Side-chain requirements of a nanobody against a DUF1905 protein

A phenylalanine set between a proline and a glycine marks one loop of the target, a DUF1905 domain-containing protein from Pseudomonadota. This loop and the aromatic residues of nearby strands form the site considered here. All structures and binding effects are computed rather than measured, and may be mistaken.

Target sequence: MLDETFRAKVWTQESTGAWHFVTLPANLSKRIRTLTAGQLKPFGSFRVKARTGLTRWETSLFHDSKRDAFLLPVKADVRRKEKIKIGDAIEVSVSFDLPG

Starting nanobody: QVQLQESGGGTVQPGGSLKLSCSAAPEISPSLKTMGWFRQAPGQEREFVAGIILELELLYYADSVKGRFTISRDNAMNAVYLQMNSVKAEDTAVYYCAAGRLYGYVSDLDEYDYWGQGTQVTVSS

Co-folded model of the target and the binder:
């Protein structure tokens, strides 16, 4: 099981859906790619559990090949409960089971 | 009823280009999260070529086509395209469009709910 905590700023893409994300740090993204490359078929996304402050949620961790990093959606109900806005730096924990 | 329809297949010379299209029926289009292209040559297993997470426009490619093929979408038509450039003999295959209603591994055949009938691409001199 991987369980990691990091700080990142919330950003958004103005495309359909107005998704809000944090980008995982480069060193953590590299570790995840290494741990998942042969087992999880790293094309696309996989399920994770996330937490910030007092709020937990389950979502997908998306690989973004352009950024060479993983993106974590910060859902609207999480943002409302924790009073998170675009540009805020937040401390986020992610966890998932390693394959196999 | 056809839910995914491929078009654009044909014969192309090595080094040439070809553009494949896949359109989703209106009945399924609102539910789709992912679309992808797969291919199968005679005697081979169906293999991943390219995929897209539609709403996020995140793009994925098999190593064998990276730099030569480009996947793109048309939001208005809920269609995806595969631009094939610098084609090689090993690109000869039936190309299948696939679409899924859940996020997951775009390279995994089991992650897709809908499949097209396939379109033949033949690379020959």
């Amino acid at each position: 099981m991987l369980d990691e905590t990091f700080r990142a700023k919330v950003w958004t893409q103005e495309s359909t859906g107005a998704w809000h994300f944090v980008t995982l740090p480069a060193n953590l993204s590299k570790r995840i790619r290494t741990l998942t490359a042969g087992q999880l078929k790293p094309f696309g996304s996989f399920r994770v559990k996330a937490r910030t402050g007092l709020t937990r949620w389950e979502t997908s961790l998306f690989h973004d090949s352009k950024r060479d990093a993983f993106l974590l959606p910060v859902k609207a109900d999480v943002r409302r409960k924790e009073k998170i806005k675009i540009g805020d730096a937040i401390e986020v924990s992610v966890s998932f089971d390693l394959p196999g | 009823q056809v839910q995914l329809q491929e078009s654009g297949g044909g014969t192309v010379q090595p080094g040439g280009s070809l553009k494949l299209s896949c359109s989703a029926a209106p009945e399924i289009s609102p539910s789709l999260k992912t679309m992808g292209w797969f291919r199968q040559a005679p005697g081979q297993e169906r293999e991943f070529v390219a995929g897209i997470i539609l709403e996020l426009e995140l793009l994925y490619y098999a190593d064998s086509v990276k730099g030569r093929f480009t996947i793109s979408r048309d939001n208005a038509m809920n269609a995806v395209y595969l631009q094939m450039n610098s084609v090689k003999a090993e690109d000869t295959a039936v190309y299948y469009c696939a679409a899924g209603r859940l996020y997951g591994y775009v390279s995994d055949l089991d992650e897709y709910d809908y499949w097209g009938q396939g379109t033949q691409v033949t690379v020959s001199s």

Numbering runs sequentially along each chain and follows no antibody scheme. In the starting design, the binder's CDR2 residues I53, E55, L56 and L58 cover a patch that includes target W19, F21 and F62, while CDR3 forms backbone hydrogen bonds with target F43 and S45. Each candidate is made by mutating the current lead, the best binder up to that point.

(1) With D108E, the binder is predicted to hold the target more firmly. The aspartate in CDR3 has no stable partner, whereas glutamate forms a salt bridge with target K41, probably because its extra methylene brings the charge within reach. The mutation is carried forward.

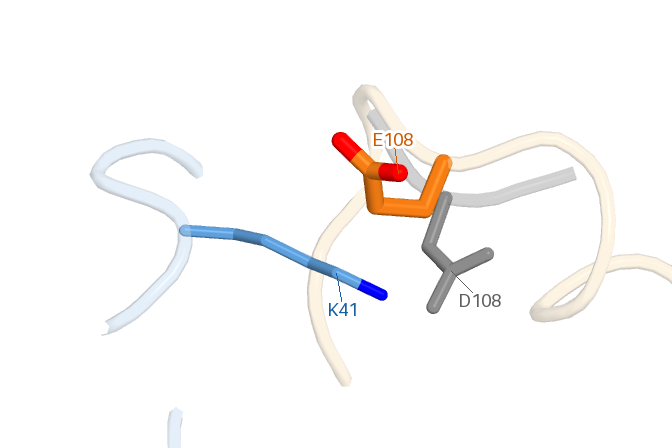
D108E beside target K41, with the old side chain gray, the new one orange and target residues blue. In every panel, a dashed line is a polar contact in that particular model; the text goes by what most predictions agree on, which may be fewer bonds.

(2) Taken on its own, Y103N appears to disfavor binding strongly in the prediction. The CDR3 tyrosine rests against target F62, and with asparagine no reliable complex emerges. A small polar amide presumably cannot replace contact between aromatic rings. Y103 stays.

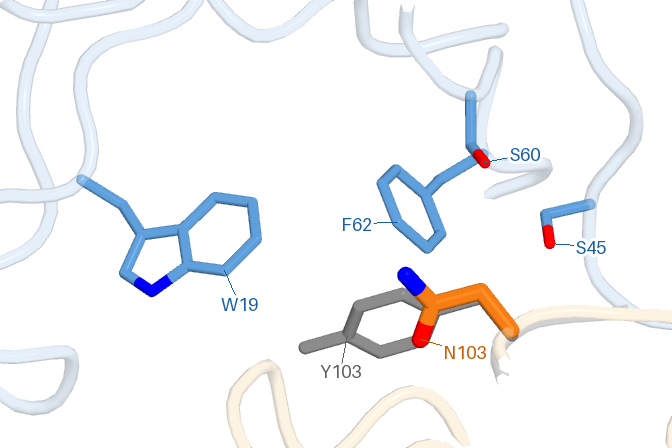
Y103N laid onto the earlier pose, with target W19, S45, S60 and F62.

(3) Y105W raises the binder's predicted affinity. The CDR3 tyrosine touches target F43 and F46, while the larger indole spreads along the target from P42 to F46 and reaches T36, a broader fit that plausibly explains the gain. Elsewhere, binder F48 and S107 gain contacts with target F43, and binder L59 loses a backbone hydrogen bond to target S65. This candidate becomes the current lead.

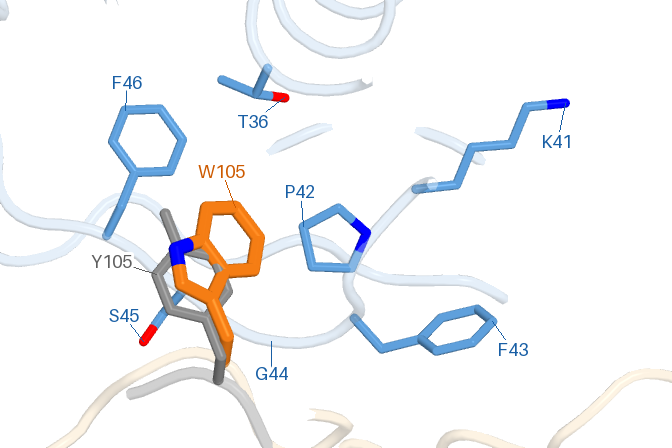
Y105W with target T36 and the stretch from K41 to F46.

(4) Following L56Y/L59G/W105V, the binder is expected to bind far more weakly. In the current lead, L56 nestles among target T16, W19, F21 and F62, L59 grazes target S65, and W105 covers the target's F43 loop. The variant cannot be placed with confidence. Losing the indole is a plausible cause, but the three effects cannot be separated, and none of the mutations is kept.

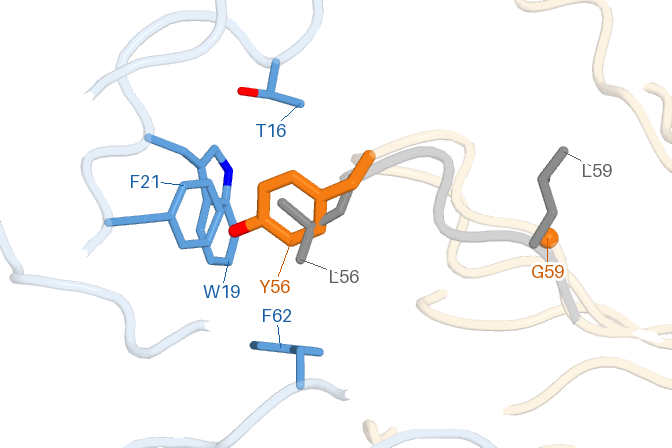
L56Y and L59G laid onto the earlier pose, with target T16, W19, F21 and F62.

(5) The W105N candidate is predicted to underperform the current lead by a wide margin. Asparagine hydrogen-bonds to the backbone of target K41 but retains only F43 among the indole's partners. Binder V106 also loses contact with target G44, and binder S107 its hydrogen bond to target F43. The new polar bond seems a poor exchange for a broad ring surface, so W105 remains.

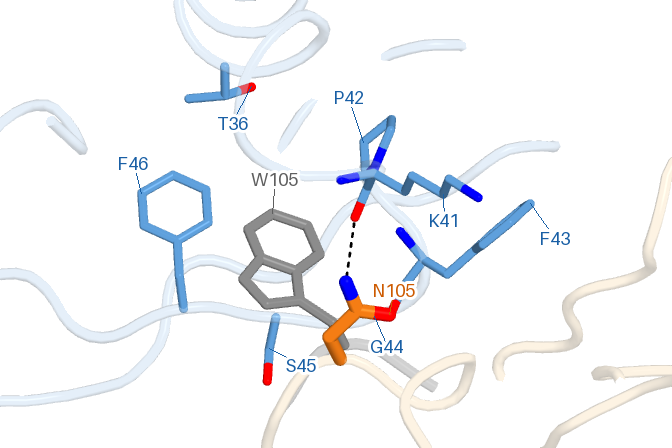
W105N with target T36 and residues K41 to F46.

(6) E55D/Y103N/G104A likely makes this a much looser binder, with no dependable modelled complex. In the current lead, E55 hydrogen-bonds to target W19, Y103 meets target F62, and the backbone of G104 bonds to target S45. Y103N is damaging alone and may suffice here, so the effects of the shorter acid and the added methyl remain unknown. All three are discarded.

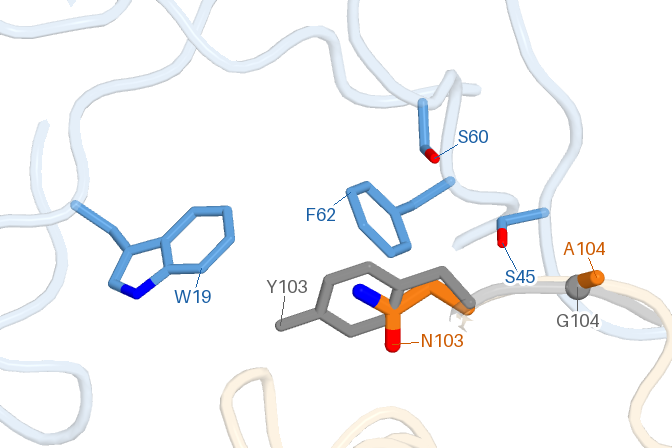
Y103N and G104A laid onto the earlier pose, with target W19, S45, S60 and F62.

(7) With E55W, the binder is computed to hold the target far less firmly. Glutamate both lies against target W19 and hydrogen-bonds to it, whereas the tryptophan variant finds no convincing arrangement. The lost acceptor or the added bulk could be responsible: an aromatic target residue does not always call for an aromatic partner. E55 is retained.

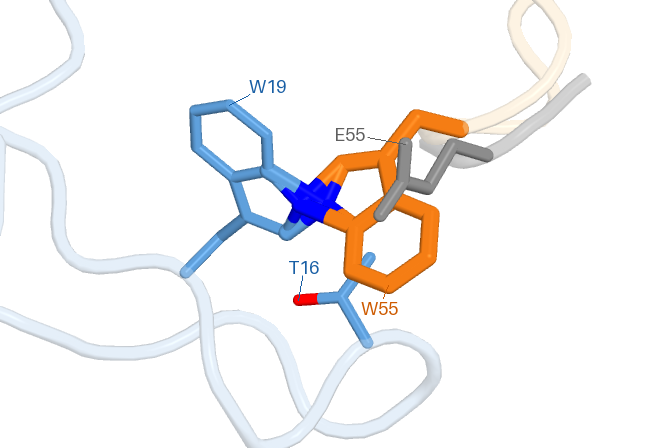
E55W with target T16 and W19.

(8) By itself, W105L appears to disfavor modelled binding. Leucine touches target L40 but gives up all the indole's contacts, and binder S107 loses its bond to the backbone of target F43. The penalty is smaller than with asparagine, suggesting that a nonpolar side chain helps but cannot stand in for a wide, flat ring. The current lead is unchanged.

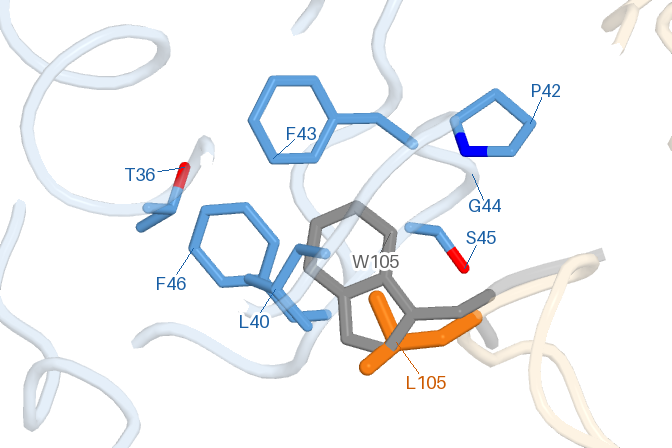
W105L with target T36, L40 and residues P42 to F46.

(9) I53L sharply lowers predicted affinity. The CDR2 isoleucine sits against target G44 and F62, and its isomer leaves the binding mode uncertain. Since size and hydrophobicity hardly change, the position of the branch probably matters. The mutation is dropped.

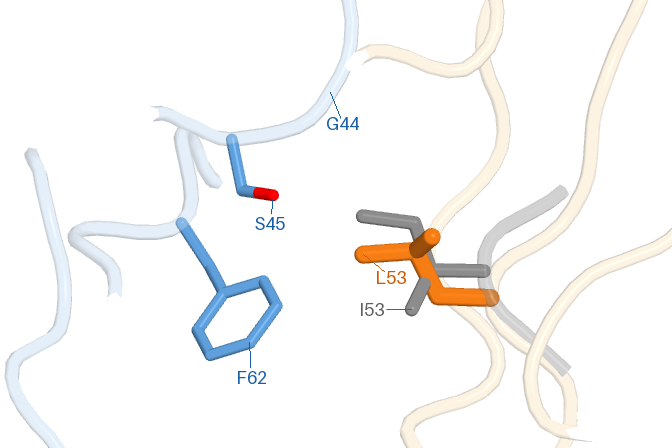
I53L with target G44, S45 and F62.

(10) After I53S, the binder is expected to bind much more weakly, and no trustworthy complex forms. Small, polar serine presumably leaves the space against target G44 and F62 unfilled. Together with the leucine result, this suggests a need for both nonpolar bulk and a particular shape. I53 stays.

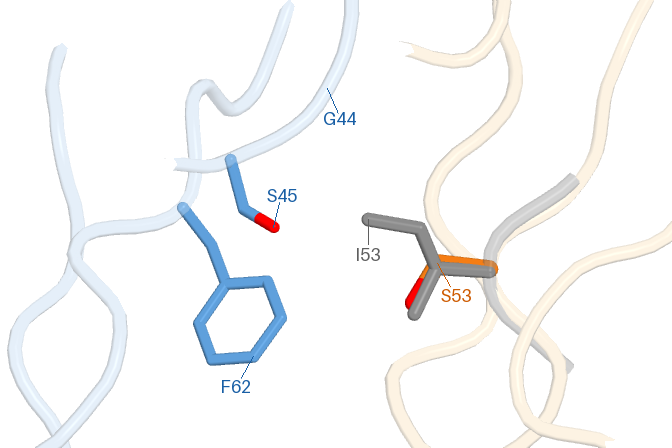
I53S laid onto the earlier pose, with target G44, S45 and F62.

(11) The S107Q candidate is predicted to outperform the current lead. The CDR3 serine hydrogen-bonds to the backbone of target F43, while glutamine bonds to that of target K41, and both lie against F43. The longer side chain may reach the loop more comfortably, although binder W105 loses contact with target S45 and binder V106 with target G44. Q107 is carried forward.

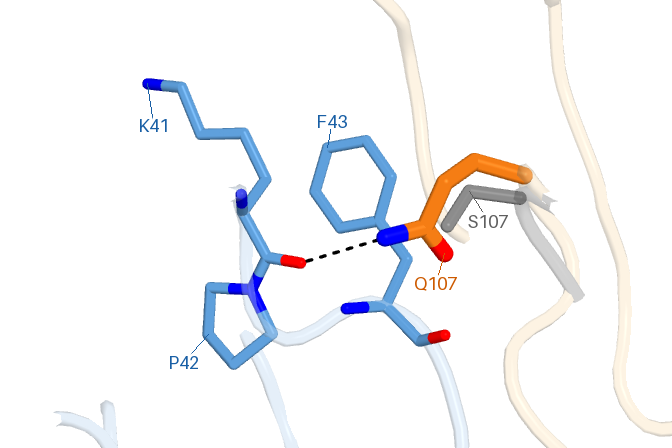
S107Q with target K41, P42 and F43.

(12) L56I/L59T/Y103F likely leaves computed binding neither tighter nor looser. Isoleucine keeps target W19, F21 and F62 but loses T16, and threonine brushes target S65 as leucine does. Phenylalanine holds target F62 and adds W19, while binder W105 regains target S45. These modest changes may be individually neutral or may cancel, and the candidate is not adopted.

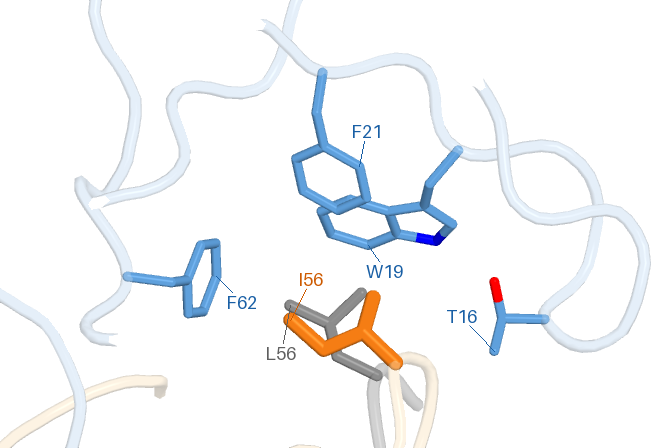
L56I with target T16, W19, F21 and F62.

(13) With L58V, the binder is predicted to hold the target much less firmly. The CDR2 leucine spans target F62 and D64, whereas the valine variant has no well-defined placement. Valine is shorter and branches closer to the backbone, so it may fail to reach them. L58 remains.

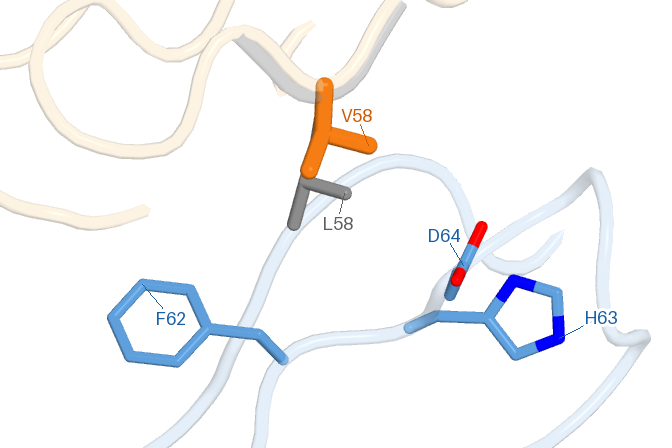
L58V laid onto the earlier pose, with target F62, H63 and D64.

(14) Taken together, L56I/L59T/E108N appear to favor modelled binding. I56 keeps all of leucine's partners, including target T16, T59 still skims target S65, and binder W105 recovers target S45. In the current lead, E108 no longer bridges to target K41 and only grazes target L40, and asparagine has no lasting contact. The contacts do not clearly explain the gain. Comparison with candidate 12 hints at E108N, but the two also differ at position 103. All three mutations are carried forward.

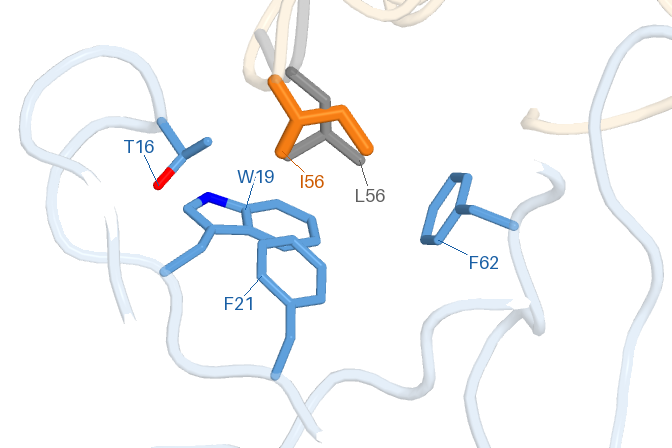
L56I among target T16, W19, F21 and F62.

(15) W105N greatly lowers expected affinity in this background too. Tryptophan lines the target from P42 to F46, and with asparagine the complex can no longer be modelled reliably. The intervening mutations apparently do not relieve the dependence on the indole, which is kept.

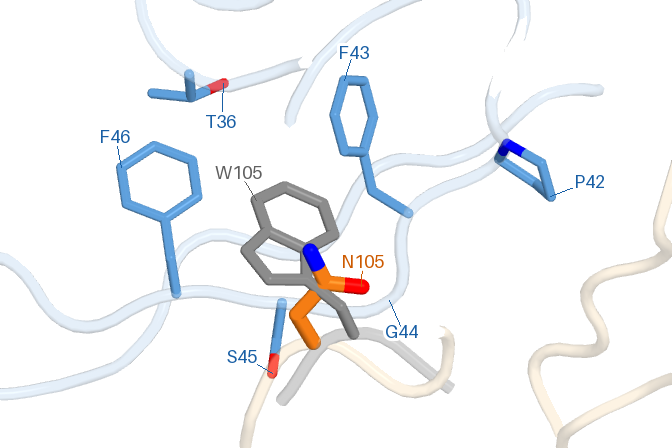
W105N with target T36 and residues P42 to F46.

(16) Following Y103F, the binder is predicted to bind about as strongly as before. Phenylalanine preserves the contact with target F62 and also touches target W19. Set against the asparagine result, this suggests that the ring matters and the hydroxyl is dispensable. The current lead keeps Y103.

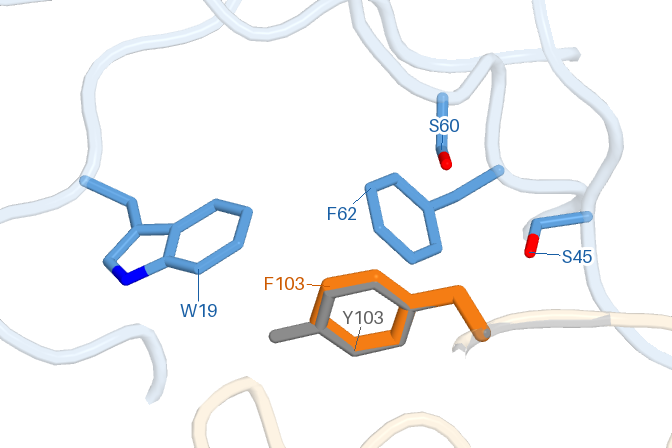
Y103F with target W19, S45, S60 and F62.

(17) The I56P candidate is computed to perform much like the current lead. Proline loses target T16 but still meets target W19, F21 and F62. Its compact aliphatic ring seems sufficient for this aromatic patch, and its backbone constraint appears tolerated. I56 is retained.

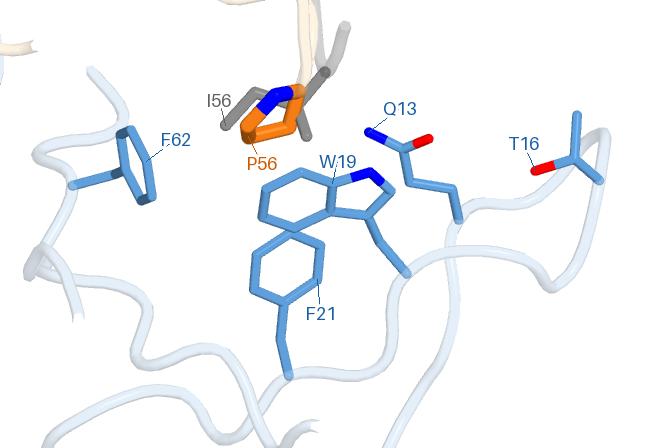
I56P with target Q13, T16, W19, F21 and F62.

The best design overall is candidate 14, which differs from the start by L56I/L59T/Y105W/S107Q/D108N. It is predicted to bind far better than the starting nanobody, through a confidently modelled interface.

Final nanobody: QVQLQESGGGTVQPGGSLKLSCSAAPEISPSLKTMGWFRQAPGQEREFVAGIILEIELTYYADSVKGRFTISRDNAMNAVYLQMNSVKAEDTAVYYCAAGRLYGWVQNLDEYDYWGQGTQVTVSS

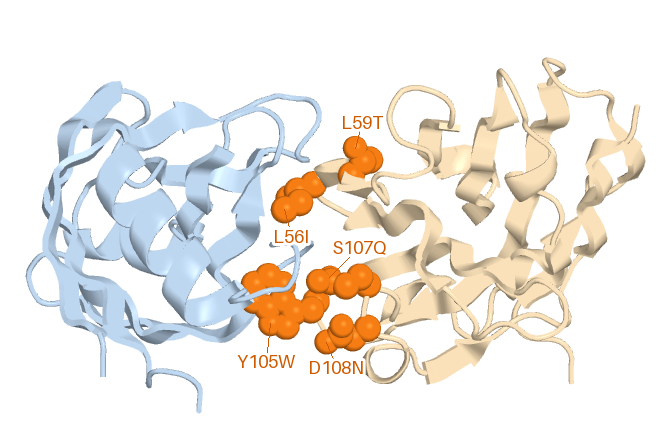
The final complex, with the target pale blue, the binder pale orange and side chains that differ from the start as orange spheres.

The predictions favor a binder that covers both the target's F43 loop and its aromatic patch around F62. Along the loop, they favor tryptophan at binder position 105 and glutamine at 107, alongside the backbone hydrogen bonds of G104 and V106. The binder's framework adds F48 against target F43 and a salt bridge from D63 to target K41, while position 108 need not be charged. Around target F62, they favor isoleucine at binder position 53, leucine at 58 and an aromatic ring at 103, with glutamate at 55 bonding to target W19. Position 56 is more forgiving, accommodating leucine, isoleucine or proline. The changes to avoid are smaller side chains at 105, small polar ones at 53 or 103, tryptophan at 55, and even the seemingly conservative I53L and L58V.